The target is a methyltransferase.

Target sequence: MKILDACCGSRMFWFDRTNKNVTFMDNRELETELCDGRQLVVKPDIVADFRDMPFEDNSFHLVVFDPPHLLKAGDKSWLAKKYGKLDSVTWQEDIAKGFSECMRALKPNGTLIFKWNEEQIKLSEILKVIDYEPLFGNKRAKTHWLVFAKE

Starting binder sequence: GRRRRRRAYREFLRERNRQRRKFERKMDELARLLDEDDDDDDDDDDDADELFSRLFLQAAIKFAERWQEALERLEQ

Here is the predicted structure of the unmutated complex.
């Protein structure tokens, strides 16, 4: 099974952060200390923009898309460092393009797993930007996980 | 021919729904075990939220594997 993690960050959602079936991608590469003393390491396999991914059509069986969800955070804040930050003017277009690139990179009948934290932007507003309907999802606290199929 | 393909595709969709329901039951059970109170966090550094997310992703990968196996059966 070929898997893409399109905004991998520190790979916090993986029990095995070196899983050889996963291509870890992020537009950032950094190592820094957060204000609480924790280390933040973002070292993707591929540094690329999720709006223009360096993969052929129909490449992966599964794509994980956990894009930045913050509009309002200081650039040096631990939140912006940990999760990245959206552009306040273009975020709708950026998310739409990123989702479209994930779907392009998916094989037919492939699975797209989308994570969204609705602290600053409600899930309903993200769903207006996305042209697809999820099969199902789950929520804990303000974090949603949605599952989509490419048909 | 065409009738056989339509019947196989309907079985494929029923299998997808069965696997989806299994996934949902598993995640509901995990969420219940992890969410013993109703407190919401204002940020993403909740250890229980991170654990839930890891378990969700692990289960979603298994769902995708079962989906690929079902698809292969239809193509045979």
């Amino acid at each position: 099974m070929k898997i893409l993690d399109a905004c991998c960050g520190s790979r916090m959602f993986w029990f095995d952060r070196t899983n050889k079936n996963v291509t870890f991608m992020d537009n950032r590469e950094l190592e820094t200390e957060l204000c609480d003393g924790r280390q933040l390491v973002v070292k993707p396999d591929i540094v690329a923009d999720f709006r223009d991914m360096p993969f052929e059509d129909n490449s992966f069986h599964l794509v994980v898309f956990d894009p930045p969800h913050l509009l309002k955070a200081g650039d040096k804040s631990w939140l912006a460092k940990k999760y990245g930050k959206l552009d306040s003017v273009t975020w709708q277009e950026d998310i739409a393009k990123g989702f479209s690139e994930c779907m392009r990179a998916l094989k037919p009948n492939g699975t797209l797993i989308f994570k969204w934290n609705e602290e600053q932007i409600k899930l309903s507003e993200i769903l207006k930007v996305i042209d697809y309907e999820p099969l199902f999802g789950n929520k804990r606290a303000k974090t949603h996980w949605l599952v989509f199929a490419k048909e | 021919g065409r009738r056989r393909r339509r019947r196989a595709y309907r079985e494929f969709l029923r299998e997808r729904n069965r696997q989806r329901r299994k996934f949902e039951r598993k995640m509901d059970e995990l969420a219940r075990l992890l969410d013993e109170d109703d407190d919401d966090d204002d940020d993403d550094d909740d250890d229980a939220d991170e654990l839930f997310s890891r378990l969700f992703l692990q289960a979603a990968i298994k769902f995708a594997e079962r989906w690929q196996e079902a698809l292969e059966r239809l193509e045979q």

All structures and binding effects described here were predicted by computer, and none was measured.

## Variant 1: positions 16, 53 and 56

R16D, S53L and F56G together ranked far worse than the starting design, which remained the parent sequence. In that parent, the binder's Arg16 (first helix) lay against the target's Leu135. On the second helix, Ser53 touched the target's Phe13 and hydrogen-bonded to Trp145, while Phe56 rested on Asn138, Trp145 and Val147. The variant could not be placed reliably, so losing that bond and ring is only a plausible explanation.

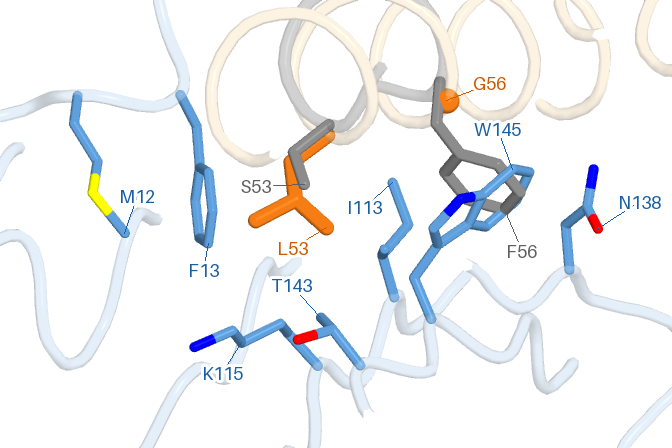
S53L and F56G near the target's Phe13, Asn138 and Trp145, with old side chains gray, new ones orange and target residues blue. Each close-up shows one of several predicted models, with close polar atoms joined by dashes; a bond that most other predictions lack is treated as absent in the text.

## Variant 2: position 20

R20A gave a predicted gain and became the parent sequence. Alanine kept arginine's contact with the target's Phe136, and hydrogen bonds appeared from the binder's Tyr9 to Asn109 and from its Glu24 to Gly137 and Asn138. Removing a long, charged side chain may have let the first helix settle against this hydrophobic patch.

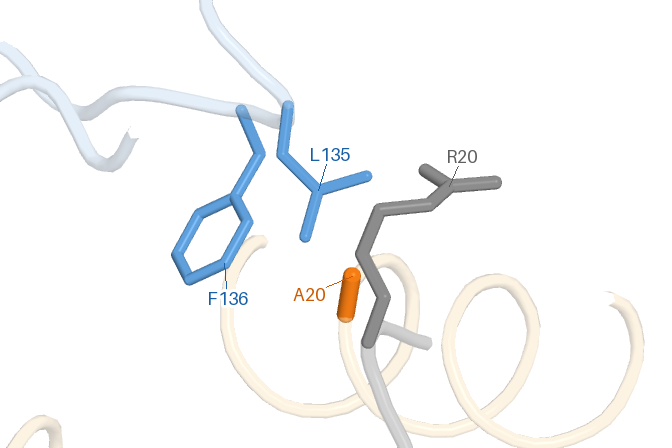
R20A beside the target's Leu135 and Phe136.

## Variant 3: positions 44, 50 and 60

The combination of D44S, E50Y and A60Q was computed to be strongly unfavorable. Ser44, in the binder's loop, only grazed the target. Tyr50 added the target's Phe13 to an existing Met12 contact, and Gln60 reached beyond Ile113 to Phe136 and Val147. The binder shifted, and its Phe23 left Phe136. Placing a polar amide among hydrophobic residues may have been costly.

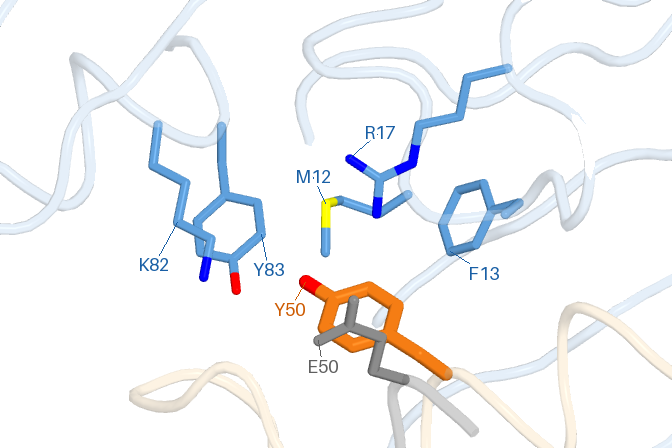
E50Y with the target's Met12, Phe13 and Arg17.

## Variant 4: positions 34 and 35

L34Y with D35E ranked worse. Tyrosine lay against the target's Arg140 as leucine had, but the longer Glu35 lost aspartate's salt bridge to it. Although the binder's Asp45 formed another, the original pairing may have had better geometry.

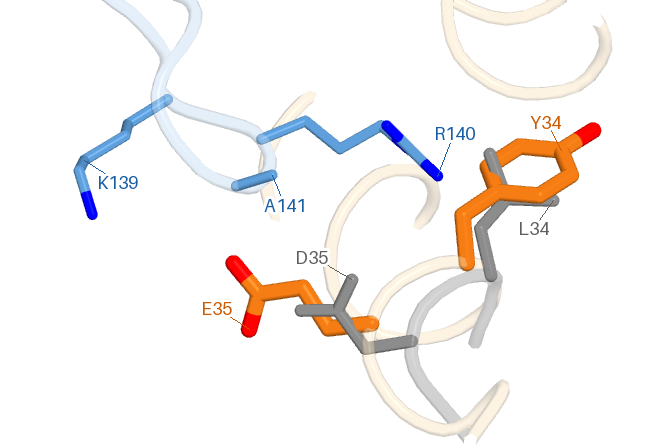
L34Y and D35E near the target's Arg140.

## Variant 5: positions 28 and 57

D28S and L57F left the ranking about level, and the parent sequence was kept. Serine preserved aspartate's hydrogen bond to the target's Asn138. Phe57 retained leucine's contacts with the target's Phe13 and Trp14 and added Val64 and Ile113, but losses along the binder's first helix may have offset this.

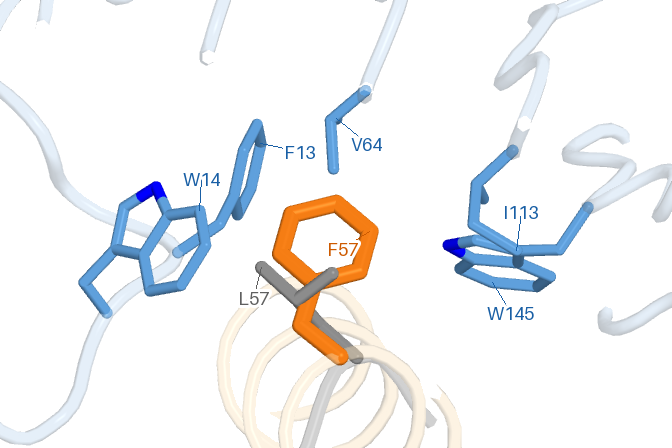
L57F among the target's Phe13, Trp14, Val64 and Ile113.

## Variant 6: positions 24, 31 and 56

E24K, A31F and F56I produced a predicted loss. Lys24 lacked glutamate's hydrogen bonds to the target's Gly137 and Asn138, and Ile56 kept only Trp145 from the old ring's partners. Phe31 spread beyond the target's Arg140 to Asn138, Lys139 and Trp145, while the binder's Asp35 lost its salt bridge. The added surface apparently could not repay these losses.

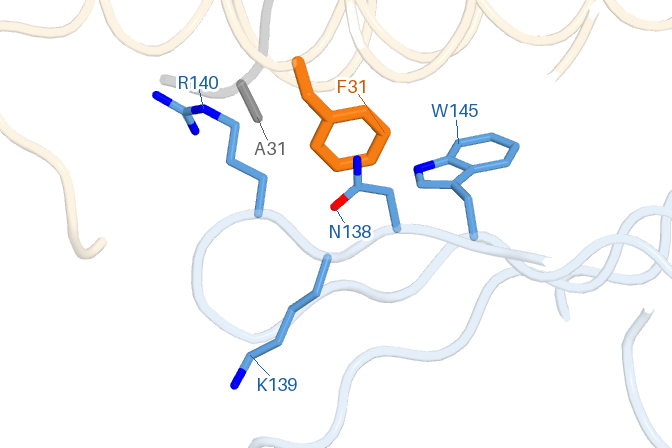
A31F with the target's Asn138, Lys139, Arg140 and Trp145.

## Variant 7: position 31

A31E was computed to be roughly neutral and was not kept. Glutamate turned alanine's simple contact with the target's Arg140 into a salt bridge, but the binder's Leu34 lost Arg140 and its Asp49 lost a hydrogen bond to Thr143. With Asp35 already paired to that arginine, another acid perhaps had little to add.

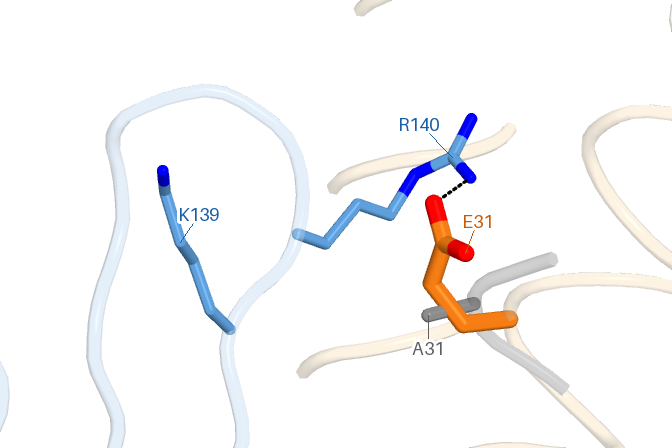
A31E beside the target's Lys139 and Arg140.

## Variant 8: positions 23 and 56

The variant carrying F23W and F56S was inferior by the score. Trp23 sat on the target's Phe136 like its predecessor. Ser56 hydrogen-bonded to the target's Asn138 and still touched Trp145, but no longer reached Val147. A small polar group probably fills this largely hydrophobic site poorly, though the tryptophan may share responsibility.

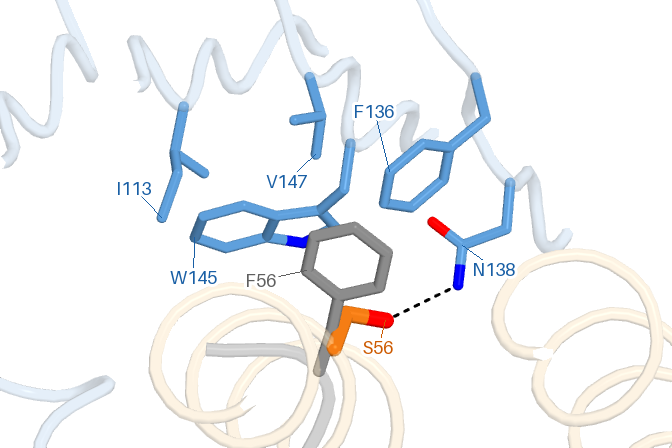
F56S near the target's Asn138, Trp145 and Val147.

## Variant 9: positions 24 and 34

E24Y plus L34D made little predicted difference, so the parent sequence stood. Tyr24 lay along the target's Phe136, Gly137 and Asn138 but gave up the hydrogen bond to Gly137. Asp34 replaced leucine's packing against the target's Arg140 with a salt bridge, while the binder's Asp28 and Asp49 lost hydrogen bonds. The exchanges seem to have balanced.

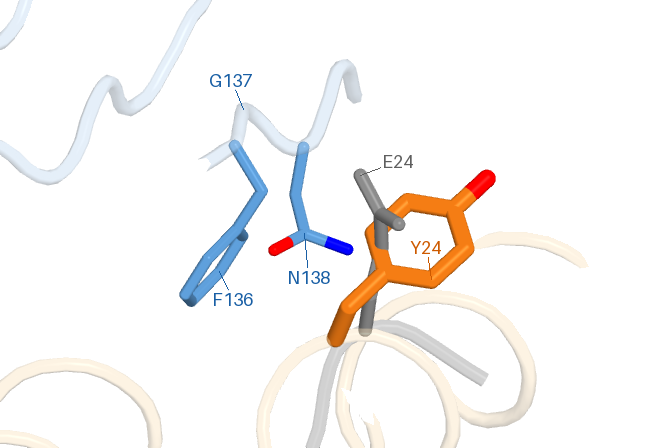
E24Y along the target's Phe136, Gly137 and Asn138.

## Variant 10: position 52

F52L ranked about the same and was set aside. Leucine kept the ring's contact with the target's Arg140 but not with Trp145, and the binder's Phe56 picked up Phe136. An aromatic side chain therefore appeared dispensable at position 52.

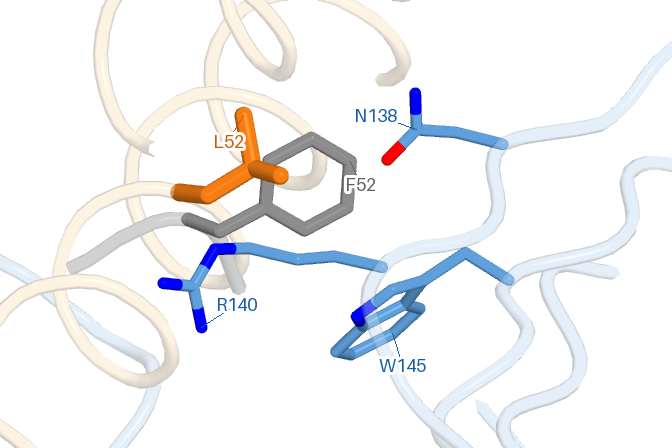
F52L near the target's Arg140 and Trp145.

## Variant 11: positions 27, 44 and 48

Together, M27L, D44E and A48L were computed to be unfavorable. Leu27 only brushed the target's Asn138, where methionine had packed, and loop residue 44 still had no stable partner. Leu48 reached the target's Arg140 more fully than alanine, while the binder's Ala31 lost it. These small changes do not clearly explain the result.

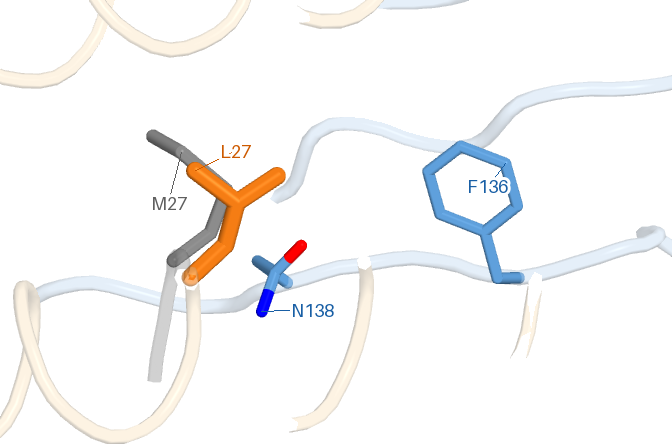
M27L beside the target's Phe136 and Asn138.

## Variant 12: positions 31 and 60

A31L with A60L brought no clear predicted change, and neither was kept. Leu31 stayed on the target's Arg140, and Leu60 extended from Ile113 to Phe136 and Val147. Gln60 had touched the same residues in a much poorer variant, suggesting that this site tolerates bulk if it is nonpolar, though the accompanying mutations differed.

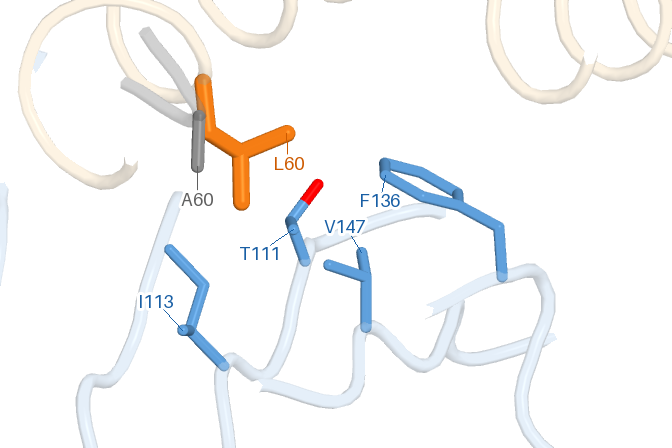
A60L among the target's Ile113, Phe136 and Val147.

## Variant 13: positions 28 and 50

With D28L and E50F, the ranking held about steady and the parent sequence stayed. Leu28 could not make aspartate's hydrogen bond to the target's Asn138, and Phe50 touched Met12 as glutamate had. New salt bridges, from the binder's Arg16 to Glu151 and its Asp46 to Lys82, may have compensated for lost hydrogen bonds.

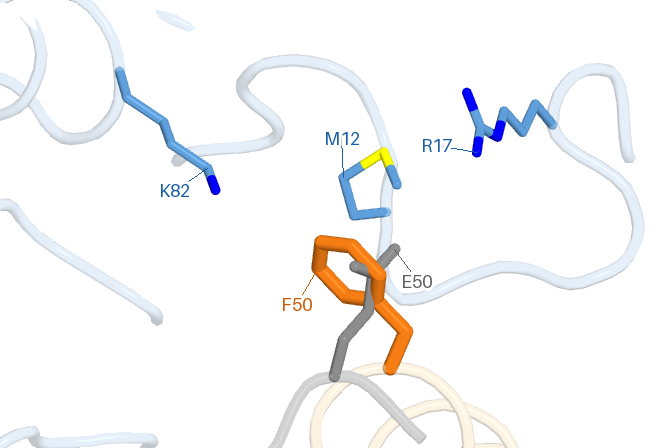
E50F near the target's Met12, Arg17 and Lys82.

## Variant 14: positions 53, 54 and 57

S53V, R54Y and L57R caused a large predicted loss. In the parent sequence, all three positions touched the target's Phe13, with Ser53 hydrogen-bonded to Trp145 and Arg54 to the backbone of Met12. No reliable placement emerged for the variant. Valine cannot make serine's side-chain bond, and Arg57 would bring charge to an aromatic patch, but neither effect was isolated.

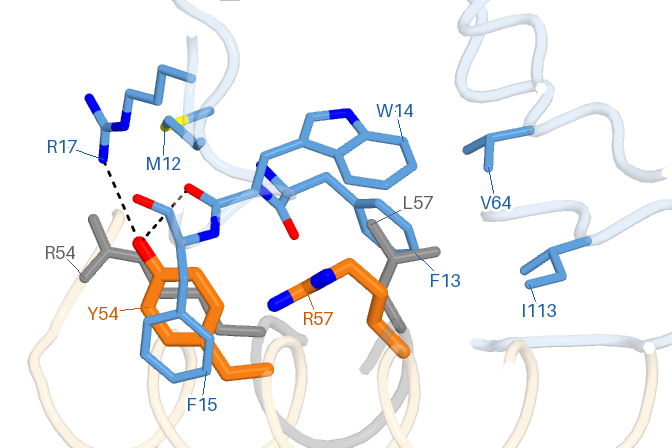
R54Y and L57R with the target's Met12, Phe13, Trp14 and Phe15.

## Variant 15: positions 48 and 73

A48L and R73K were essentially neutral by the score and were not adopted. Leu48 again improved on alanine's glancing contact with the target's Arg140, while residue 73 had no lasting contact either way. Leu48 alone thus seemed unlikely to explain variant 11's decline.

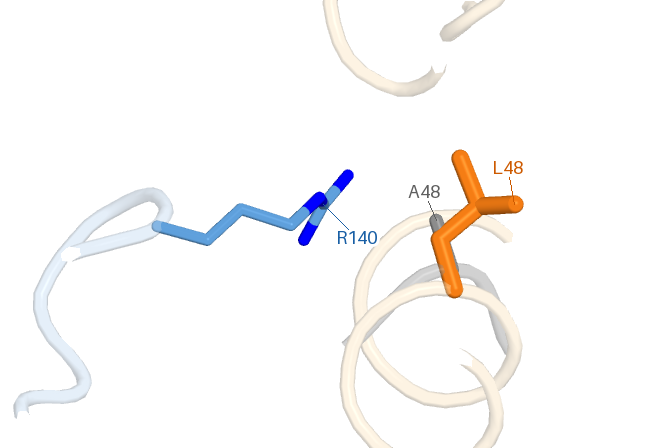
A48L beside the target's Arg140.

## Variant 16: positions 23 and 50

F23L combined with E50D ranked better and became the parent sequence. Leu23 kept the contact with the target's Phe136, while the shorter Asp50 only skimmed Met12 and Phe13. The binder's Phe56 gained Phe136, and the backbone of its Leu34 hydrogen-bonded to Arg140. Smaller side chains may have allowed a closer fit, but neither mutation can be credited alone.

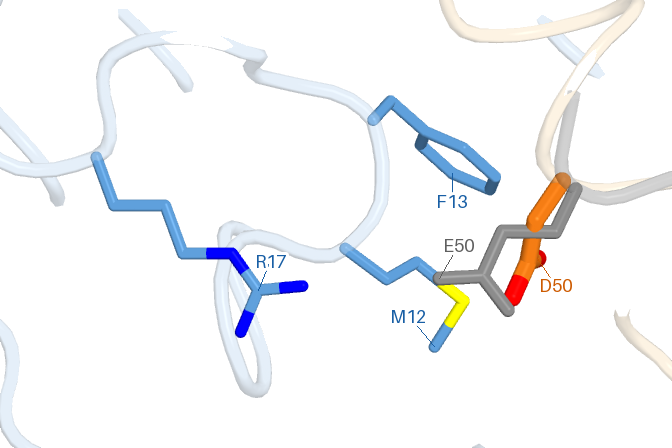
E50D near the target's Met12, Phe13 and Arg17.

## Variant 17: positions 31, 60 and 64

A31I, A60V and A64T were superior by the score, and all three were carried forward. Ile31 remained on the target's Arg140, and Val60 added Thr111 to its Ile113 contact. Where Ala64 had merely touched the target's Thr111, threonine hydrogen-bonded to it and reached Met1 and His61. Modestly larger, branched side chains probably filled spare room, though their separate contributions are unknown.

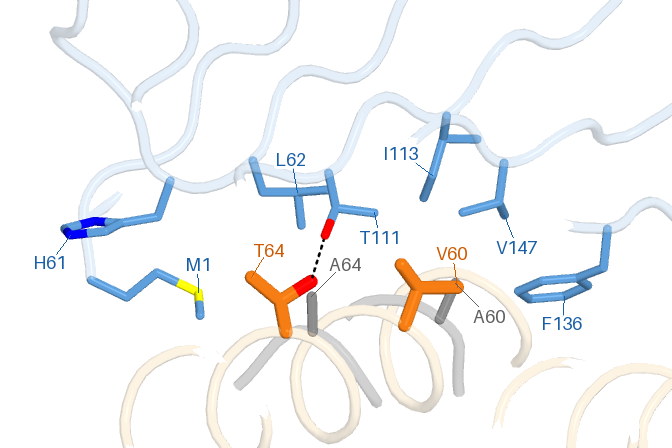
A64T and A60V with the target's Met1, His61, Thr111 and Ile113.

## Variant 18: positions 38 and 48

D38S with A48L ranked level with the new parent sequence and was not kept. Loop residue 38 had no persistent target contact before or after. Leu48 once more leaned on the target's Arg140, with no apparent benefit.

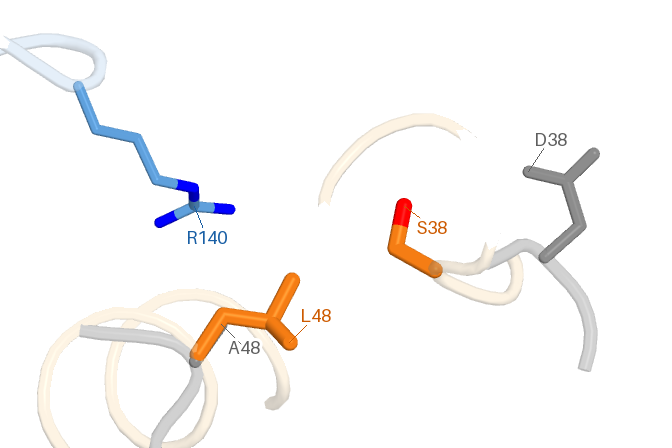
A48L and D38S, shown with the target's Arg140.

## Variant 19: position 27

M27L alone yielded neither a predicted gain nor a loss, and methionine stayed. In this parent sequence, Met27 already only grazed the target's Asn138, and leucine made similarly light contact with Phe136 and Asn138. There was apparently little to lose.

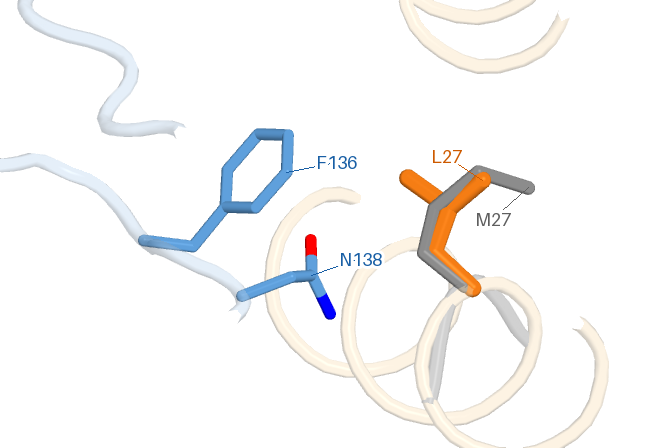
M27L near the target's Phe136 and Asn138.

## The final design

The best design was variant 17, carrying R20A, F23L, A31I, E50D, A60V and A64T. It ranked far better than the start, and its interface was predicted with confidence.

Final sequence: GRRRRRRAYREFLRERNRQARKLERKMDELIRLLDEDDDDDDDDDDDADDLFSRLFLQAVIKFTERWQEALERLEQ

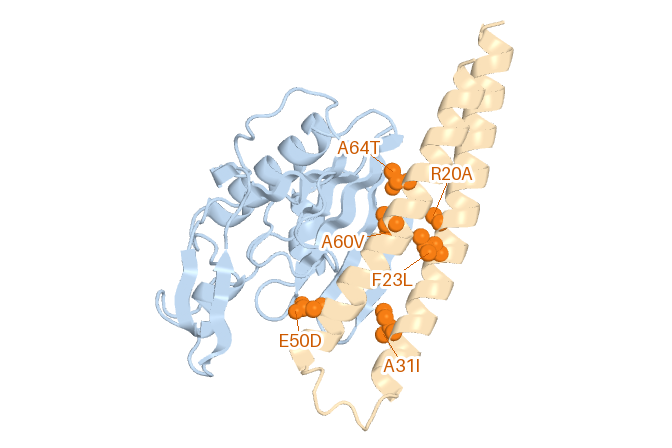
The final complex, with the target pale blue, the binder pale orange and side chains that differ from the start as orange spheres.

## What the target wants

The predictions favor a largely hydrophobic second helix. The binder's Phe56 covers the target's Ile113, Phe136, Trp145 and Val147, while its Leu57 and Ile61 meet Trp14. Hydrogen bonds flank them, from the binder's Ser53 to Trp145, Arg54 to Met12 and Thr64 to Thr111. Position 60 appears to suit a nonpolar side chain such as valine.

On the first helix, the predictions favor alanine at 20 and, less certainly, leucine at 23, both against the target's Phe136. The binder's Glu24 bonds to the target's Gly137 and Asn138, while Ile31 and Asp35 engage Arg140. Extra acids or bulk around that arginine brought no predicted gain by themselves.

The changes to avoid are replacing Phe56 or Ser53, putting glutamine at 60 or arginine at 57, and lengthening Asp35. Each appeared only in poorer variants, although always alongside other mutations.